User: What surface does this 86-residue minibinder cover on its target, the flagellar assembly factor FliW from Micromonosporaceae?

Target: MPSVKTRSEKAVENAEMAAADLEIPVLEFVSPMPGFPGHRQFVLVRVHEEGVLYALTSVSDPDLRFLVVPPGPFFLNYEPEIDDESLSALGASESDAGNLAILLVVTAGDTAGSSTANLMAPIIVNESNRTACQLVLGGDWPIRAVLMPAA

Starting binder: MSGRPRGRVALRLEDLERLPDEEIFRRLPLPSDVPDDVVLVEVDGYAYTAADLRAQVRSFPGQTEENREEYERIFQILLVNLLRFR

Here is the predicted structure of the unmutated complex.
């Protein structure tokens, strides 16, 4: 079975560097996120210019907003594999996989320790053509990983 | 009138809801600049101390001695915004 590890290693490196700036005025989802069939265009903006939290807001409904973060600052070993069908849908080649950005949907909690990120269903972004999709991964990735664990 | 600021909380939930970002972050000292038991944020009886945030920052994969203060600010901002959006 081919274990293509280079894409995962590049994704970790890119996620760390992508903590810089990933704002996109119109991001086109090549397929709607599950549960939101009427929403394909979103604005991706940083919540605070010095922060790592972004808001992904529907162009057609400004009340539909997802909080998202890049995985690098939070999840060192998060190295999802992106299948060839998803790469093709994003207009990316296998050699481009390490240059794709990853965003995790965050659920804000009542305390620091109760905010979570969905590692099972990352949003994959091709910045080059401003497209995205949400992948549902196989395996044991947590849907509610603690974002700021107690020390 | 001489108050006792000892045990004061830098920010409470109502401050997060009412104040502009500039004022919120002006009130927050860096965790490394204050004693362990200083409460940076208090929401619904949960107190998040300087020690708590320093420990969390030390656990993050990109943190080094050279960028510790930058990480402390980044994760203070994250904490404030997550609590605001809850």
């Amino acid at each position: 079975m081919p274990s293509v590890k280079t894409r995962s290693e590049k994704a970790v490196e890119n996620a760390e560097m992508a903590a810089a700036d990933l704002e996109i005025p119109v991001l086109e989802f090549v397929s709607p996120m599950p549960g939101f069939p009427g929403h394909r265009q979103f604005v991706l903006v940083r919540v605070h210019e010095e922060g790592v939290l972004y808001a992904l807001t529907s162009v057609s409904d400004p009340d539909l907003r997802f909080l998202v973060v890049p995985p690098g600052p939070f999840f060192l070993n998060y190295e999802p594999e992106i299948d060839d069908e998803s790469l093709s849908a994003l207009g990316a080649s296998e050699s481009d996989a390490g240059n794709l950005a990853i965003l995790l949907v965050v659920t804000a909690g009542d305390t620091a320790g109760s905010s979570t990120a969905n590692l099972m269903a990352p949003i994959i972004v091709n910045e080059s053509n401003r497209t995205a999709c949400q992948l549902v991964l196989g395996g044991d990735w947590p849907i509610r990983a603690v974002l700021m664990p107690a020390a | 009138m001489s108050g006792r600021p000892r045990g004061r909380v830098a920010l409470r939930l109502e401050d997060l809801e009412r104040l502009p970002d500039e004022e919120i972050f002006r009130r927050l000292p860096l965790p490394s600049d204050v004693p362990d038991d200083v409460v940076l944020v208090e929401v619904d009886g949960y107190a998040y101390t300087a020690a708590d945030l320093r420990a969390q920052v030390r656990s993050f994969p990109g943190q080094t001695e050279e960028n510790r203060e930058e990480y402390e600010r980044i994760f203070q901002i994250l904490l404030v915004n997550l609590l605001r959006f809850r």

Expert: It covers a largely hydrophobic patch of strands and loops, including the target's V47, L53, L67, F74 and M148, bordered by H48, E50 and the loop from G109 to A112. The binder's fourth helix lies across it, assisted by helices 2 and 3 and strand 2. All structures and binding changes here are computed predictions, not measurements.

User: Should A55→E + F85→R be considered a gain-of-binding variant?

Expert: No, it is predicted to lose binding. Binder A55 in helix 3 touches target A151, while F85 in helix 4 rests against the target's V47, L53, R65 and L67. Arginine would bring charge among those hydrophobic residues and near another arginine. That is a plausible cost, but the variant has no reliable pose, and either mutation could be responsible. The starting design remains the running best.

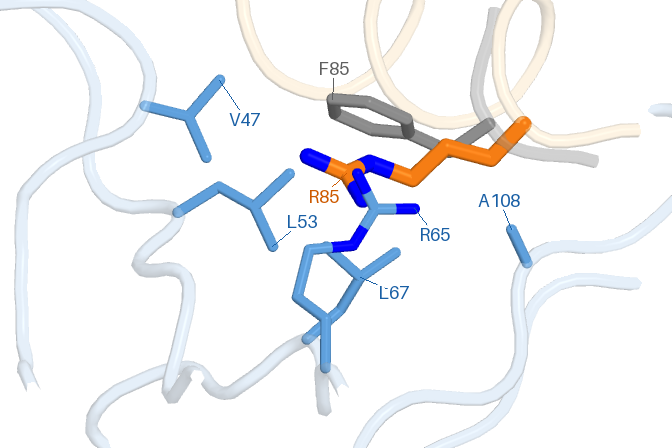
F85→R is laid onto the earlier pose near target V47, L53, R65 and L67, with the old side chain gray, the new one orange and target residues blue. The close-ups each come from a single predicted structure, whose polar contacts are dashed; the text follows the consensus of the predictions, so the two can differ.

User: Could P61→A + L78→I give the binder a tighter hold?

Expert: No, the predicted hold is looser, so the pair is dropped. The binder's loop residue P61 meets target L76, and L78 in helix 4 nestles against target L53, F74 and M148. Alanine may loosen the loop, and beta-branched isoleucine may fit less well than leucine, though the variant's placement is too uncertain to tell.

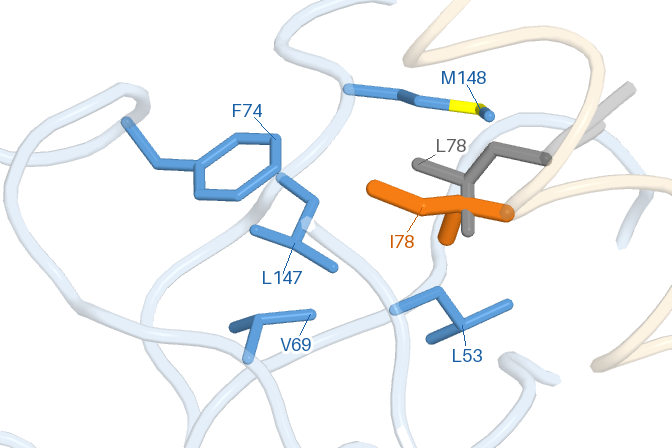
L78→I is shown with target L53, V69, F74, L147 and M148.

User: Rate Y48→E + F60→L as a modification to binding.

Expert: Beneficial, by prediction, and the pair enters the running best. In binder strand 2, Y48 lies against target A112, which glutamate only grazes. Loop position 60 skims target P73, F74 and L147 before and after. Elsewhere, binder Y46 gains a hydrogen bond to the target's A112 backbone and binder P61 reaches target F74, while binder Q56 and L83 lose their contacts with target P149 and T111, respectively. The new bond may help, but this round cannot separate the mutations.

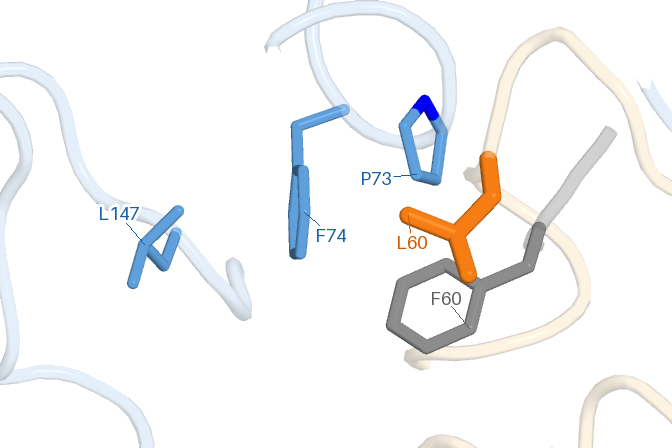
F60→L is shown beside target P73, F74 and L147.

User: Does L60→V + L78→Y make this a weaker binder?

Expert: Yes, much weaker in the prediction, and neither mutation is kept. Binder L60 only brushes the target, whereas L78 sits against target L53, F74 and M148. A bulky tyrosine with a polar tip may not fit there, although the variant cannot be placed reliably and valine may contribute.

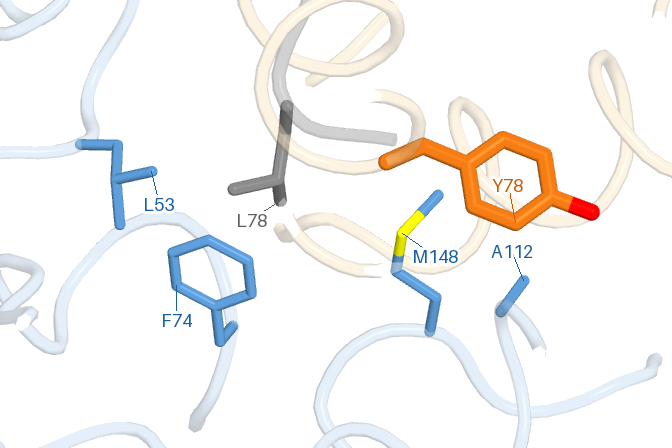
L78→Y is laid onto the earlier pose near target L53, F74, A112 and M148.

User: Rate N81→Q + F85→R: helps, hurts, or neutral?

Expert: It hurts predicted binding badly, so the running best stands. In helix 4, N81 touches target V47, which binder F85 also covers along with target L53 and L67. No dependable pose emerges. Both rounds containing F85→R lose, suggesting that this patch prefers the aromatic ring, but neither tests it alone.

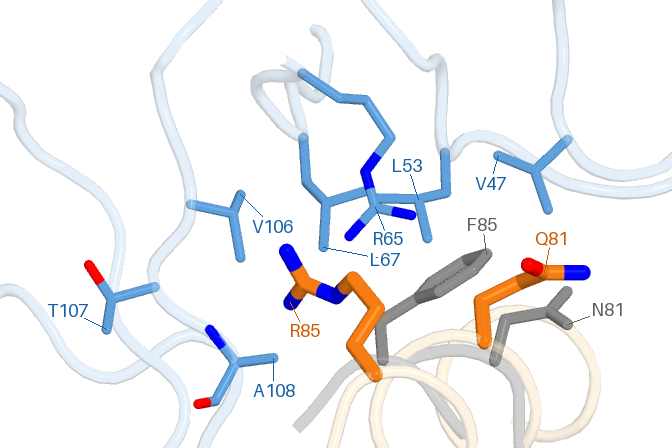
N81→Q + F85→R is laid onto the earlier pose near target V47, L53, R65 and L67.

User: What would you expect from I77→R + L82→F?

Expert: Expect far weaker binding; the pair is discarded. Both positions are in helix 4, with I77 against target H48 and E50, and L82 against target L53 and A108. Arginine could in principle pair with that glutamate, but there is no trustworthy pose to show it. Lost isoleucine packing or crowding by phenylalanine could explain the result.

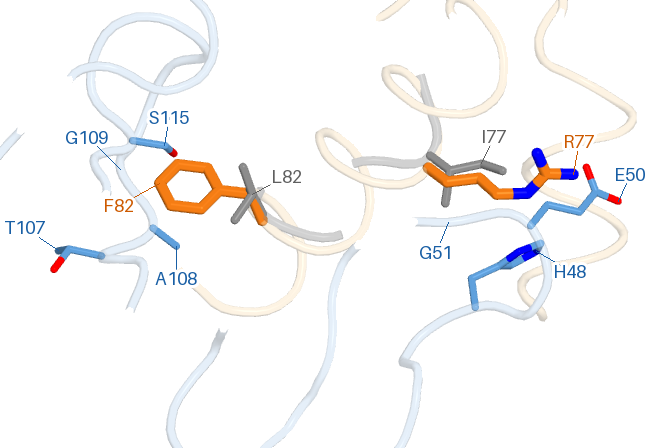
I77→R + L82→F is laid onto the earlier pose near target H48, E50, A108 and S115.

User: Should Q56→R be considered a gain-of-binding variant?

Expert: Yes, it makes a large predicted gain and becomes the running best. In helix 3, glutamine contacts target M148. Arginine keeps that contact, reaches target A112 and hydrogen-bonds to the backbone of target M148 and P149. Its long stem and hydrogen-donating tip seem well suited to spanning these loops. Binder R86 also picks up target A108.

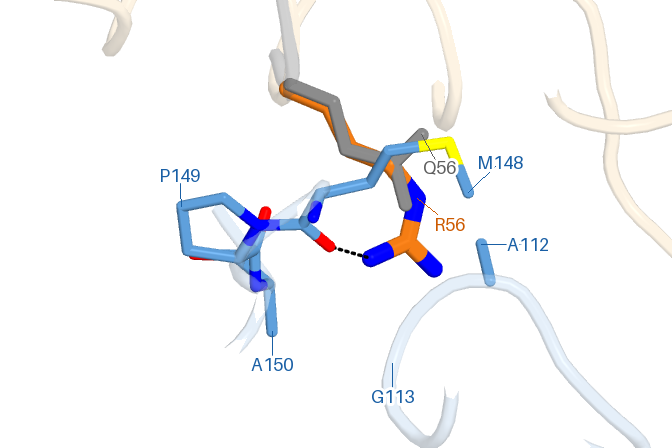
Q56→R is shown with target A112, M148 and P149.

User: Could L60→D + E70→R tighten the hold?

Expert: Yes, the modelled hold is tighter, and both mutations carry forward. Loop position 60 stays peripheral, grazing target P73 and F74 instead of P73 and L147. In helix 4, E70 has no consistent contact, while arginine just reaches target A15, E16 and A19. The charge reversal may suit target E16, though no salt bridge appears and neither mutation is isolated. Binder S59, Y71 and L82 also gain contacts with target A151, P73 and V106, respectively.

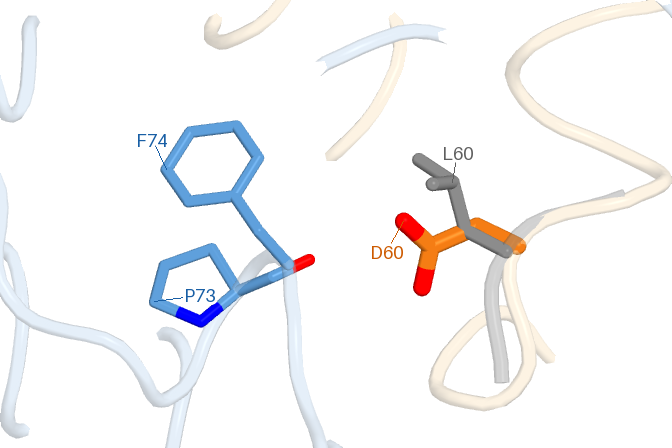
L60→D is shown near target P73 and F74, with the old binder laid onto the new pose.

User: How would you rate F25→R?

Expert: Very harmful to predicted binding, so F25 stays. This helix 2 ring leans on target H48. Arginine trades that for packing and a salt bridge with target E50, while binder D21 meets target H48 and binder I74 meets target F74. The added contacts do not account for a loss; perhaps a salt bridge competing with water cannot replace the aromatic packing.

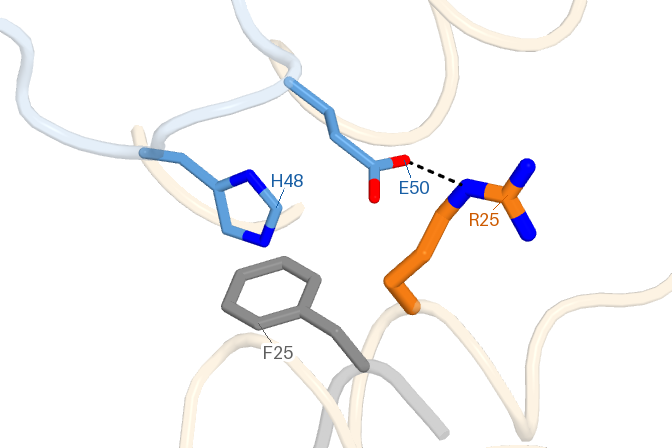
F25→R is shown beside target H48 and E50.

User: Would Y46→F + F75→V make the binder weaker?

Expert: Yes, far weaker as modelled, and the pair is rejected. In strand 2, phenylalanine still touches target T111 but lacks the hydroxyl for bonding to the target's A112 backbone. In helix 4, F75 presses on target F74 and M148, whereas valine hardly reaches the methionine. The pose shifts, and binder R56, S59 and L83 lose contacts too. Either mutation could drive this.

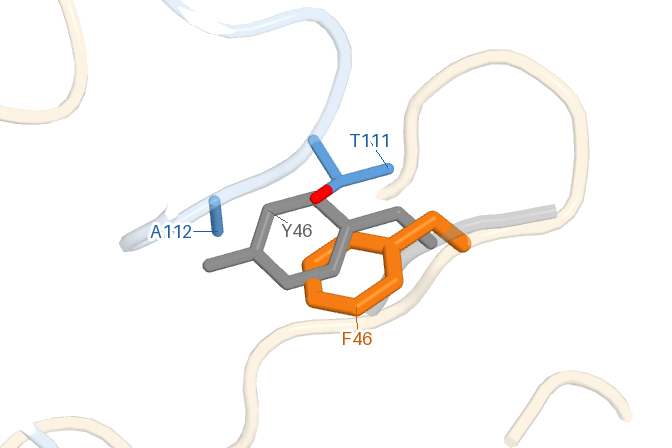
Y46→F is shown near target T111 and A112, with the old binder laid onto the new pose.

User: Does R86→K help or hurt, or is it neutral?

Expert: Neutral, by prediction, so the running best keeps arginine. At the binder's C-terminus, R86 lies along target A108, G109 and D110, forming a salt bridge with the aspartate. Lysine loses the alanine contact but preserves the rest, suggesting that either long, positive side chain serves.

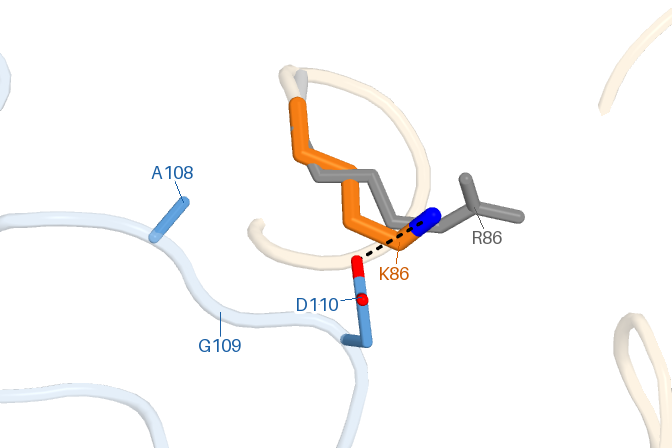
R86→K is shown with target A108, G109 and D110.

User: What would you expect if R56→Y were applied?

Expert: Expect much weaker binding, which leaves R56 in place. Arginine contacts target A112 and M148 and bonds to the latter's backbone. With tyrosine, the binder adopts another pose, where this residue meets target R65, F66 and L67 and hydrogen-bonds to R65. A rigid ring apparently cannot reproduce arginine's link between the loops.

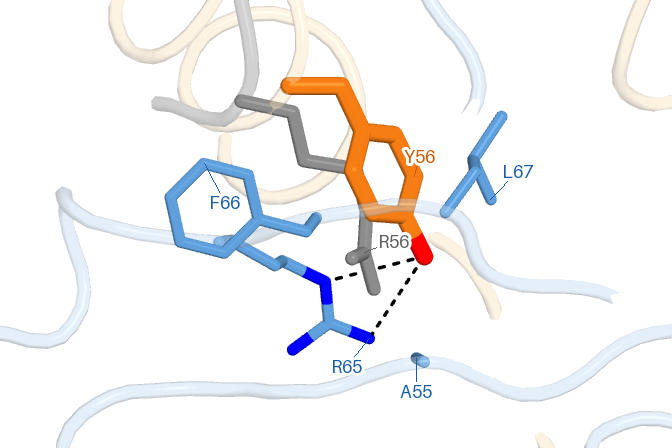
R56→Y is shown near target R65, F66 and L67, with the old binder laid onto the new pose.

User: Does D60→Y + Y71→D count as a gain-of-binding variant?

Expert: No, it suffers a large predicted loss and is set aside. Binder D60 only skirts target P73 and F74, but Y71 in helix 4 rests on target A15 and P73. Aspartate would replace that ring with a short, charged group, while tyrosine at 60 adds bulk to the loop. Without a reliable pose, both remain possible causes.

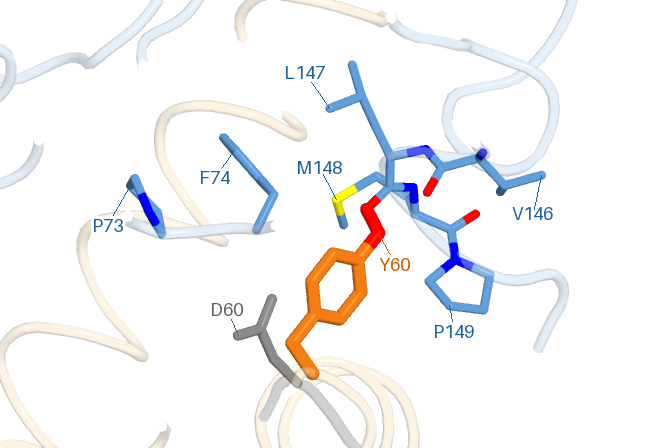
D60→Y is shown with target P73, F74 and V146 through P149.

User: Could R56→L + L83→A give a tighter hold?

Expert: No, the computed hold is far looser, and the running best is unchanged. Leucine's side chain cannot make arginine's bond to the target's M148 backbone, and it ends up against target R65, F66 and L67 in a different pose. Helix 4 position 83 leaves target D110 and only brushes target V47, H48 and L53. Both variants replacing R56 change pose, suggesting an anchoring role, though alanine may contribute here.

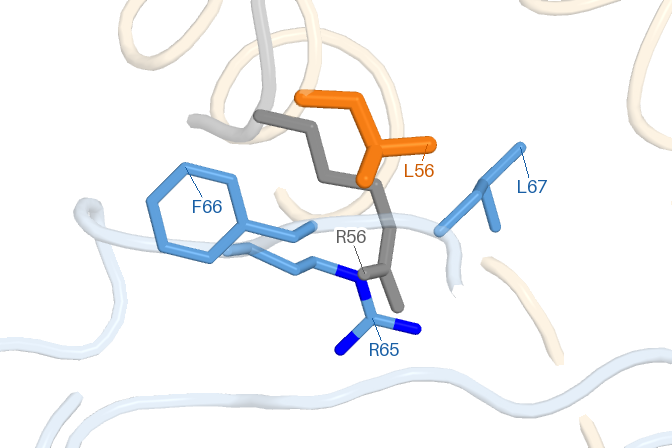
R56→L is shown near target R65, F66 and L67, with the old binder laid onto the new pose.

User: Rate R70→D + F75→L as a modification to binding.

Expert: Strongly harmful, the prediction says, so neither is adopted. Binder R70 sits loosely by target A15, E16 and A19, where aspartate could be repelled by the glutamate. Binder F75 covers target F74 and M148, perhaps better than the smaller leucine can. These are inferences from the old contacts, since the new placement is uncertain.

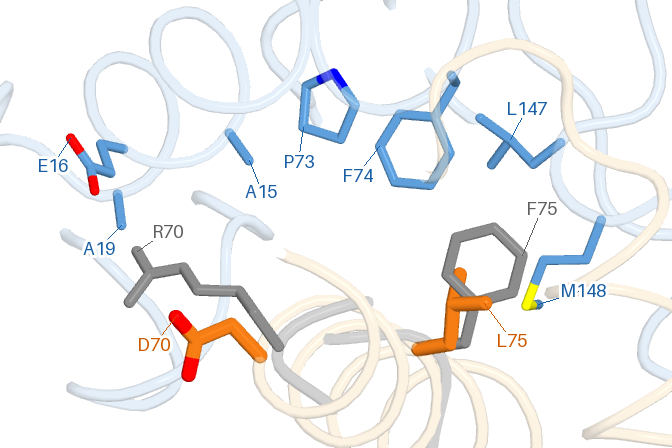
R70→D + F75→L is laid onto the earlier pose near target A15, E16, A19, F74 and M148.

User: Does E48→Y make this a weaker binder?

Expert: Yes, it is predicted to be much weaker, so E48 stays. The restored tyrosine contacts target A112 and M148, where glutamate scarcely reaches the alanine. However, binder Y46 loses its backbone hydrogen bond, and binder R56 gives up its packing on target A112 and its bond to target M148 for contacts with target L147 and P149. The ring seems to improve its own packing at its neighbours' expense.

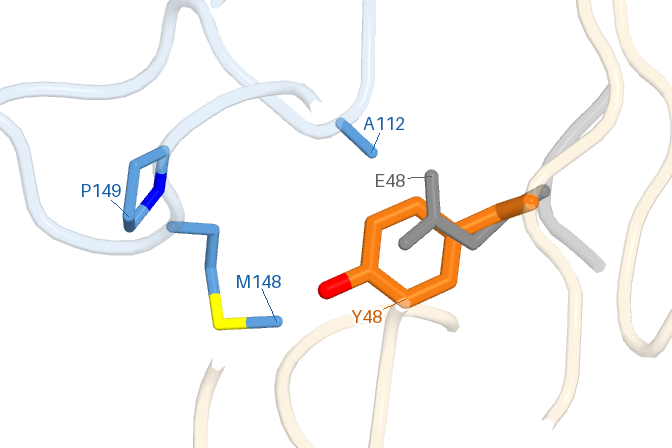
E48→Y is shown with target A112, M148 and P149.

User: Rate Y46→L: helps, hurts, or neutral?

Expert: It hurts predicted binding and is not kept. Tyrosine lies on target T111 and bonds to the target's A112 backbone; leucine hardly reaches the threonine and makes no such bond. Binder L83 moves from target D110 to T111, and binder R86 loses target A108 and G109. Tyrosine's reach and hydroxyl probably help seat this target loop.

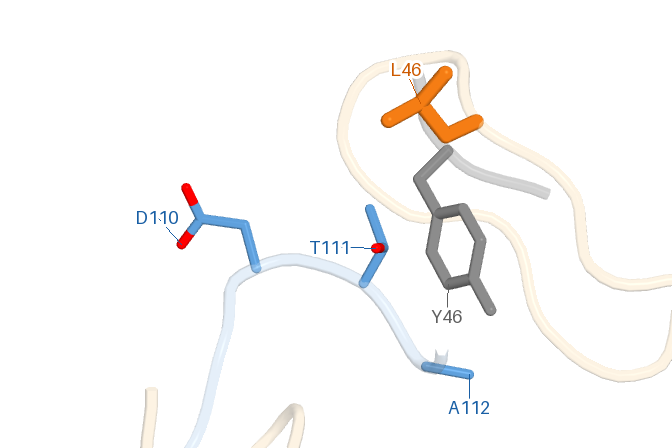
Y46→L is shown beside target D110, T111 and A112.

User: What should I expect from I74→V + R86→Q?

Expert: Expect a steep drop in binding, with the running best unchanged. In helix 4, valine retains isoleucine's contact with target V52 and adds target F74. Glutamine bonds to the target's G109 backbone but loses arginine's packing and its salt bridge to target D110. Since lysine is tolerated at 86, the missing charge is a reasonable suspect, although valine is not cleared.

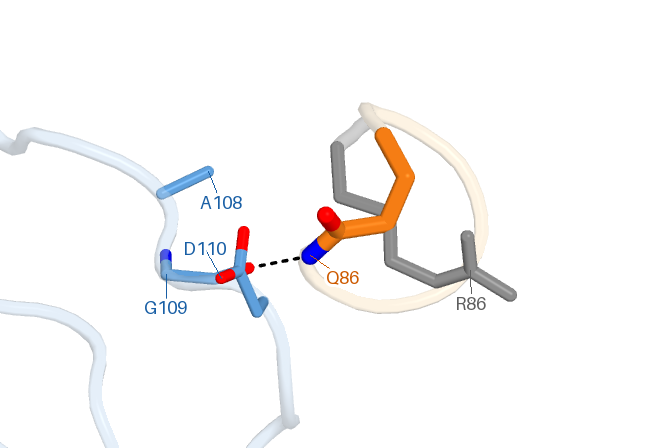
R86→Q is shown with target A108, G109 and D110.

User: Should R70→F + L79→V be considered a gain-of-binding variant?

Expert: No, predicted binding falls sharply, and the pair is dropped. Phenylalanine removes the binder's positive charge near target E16. Binder L79 in helix 4 contacts target A112 and M148, and valine is shorter and less favorable in a helix. Either could matter, and there is no dependable pose to distinguish them.

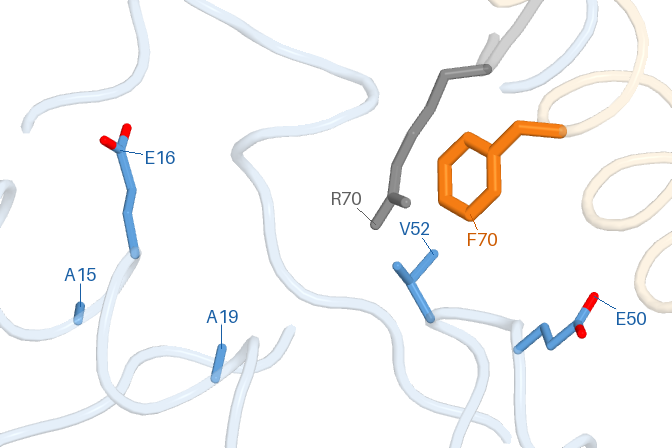
R70→F is shown with target A15, E16, A19, E50 and V52.

User: Which design is best overall?

Expert: The one carrying Y48→E + Q56→R + F60→D + E70→R. It has a confidently modelled interface and is predicted to bind far better than the start.

Final binder: MSGRPRGRVALRLEDLERLPDEEIFRRLPLPSDVPDDVVLVEVDGYAETAADLRARVRSDPGQTEENRERYERIFQILLVNLLRFR

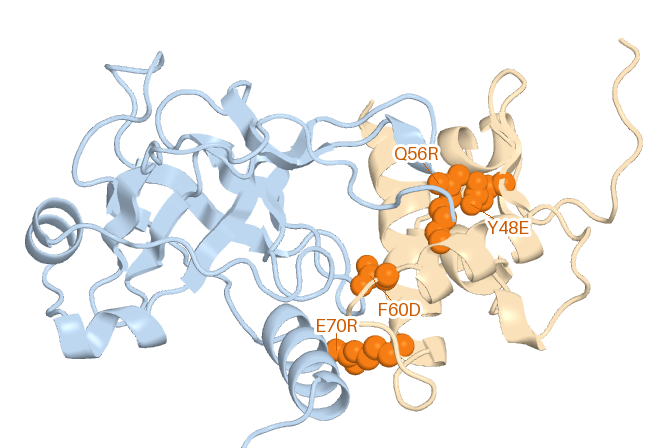
The final complex shows the target in pale blue and the binder in pale orange, with side chains that differ from the start as orange spheres.

User: What does this target want from a binder?

Expert: The predictions favor a hydrophobic face on helix 4, with binder F75, L78, L79, L82 and F85 covering the patch around target V47, L53, L67, F74 and M148. Binder Y71, I74 and I77 extend that face. Variants that reshape or charge it all fare worse, though each carries paired mutations, so individual requirements remain uncertain.

Single mutations give clearer guidance around the edge. They favor phenylalanine at binder position 25 against target H48, tyrosine at 46 bonding to the target's A112 backbone, arginine at 56 reaching the target's M148 backbone, and arginine or lysine at 86 beside target D110. Binder position 48 does better with glutamate than tyrosine, while D60 and R70 are supported as a pair.

The predictions argue against trading aromatic packing at 25 for a salt bridge, removing the hydrogen-bond donors at 46 and 56, or adding a ring at 48 that disturbs their bonds to the target's backbone.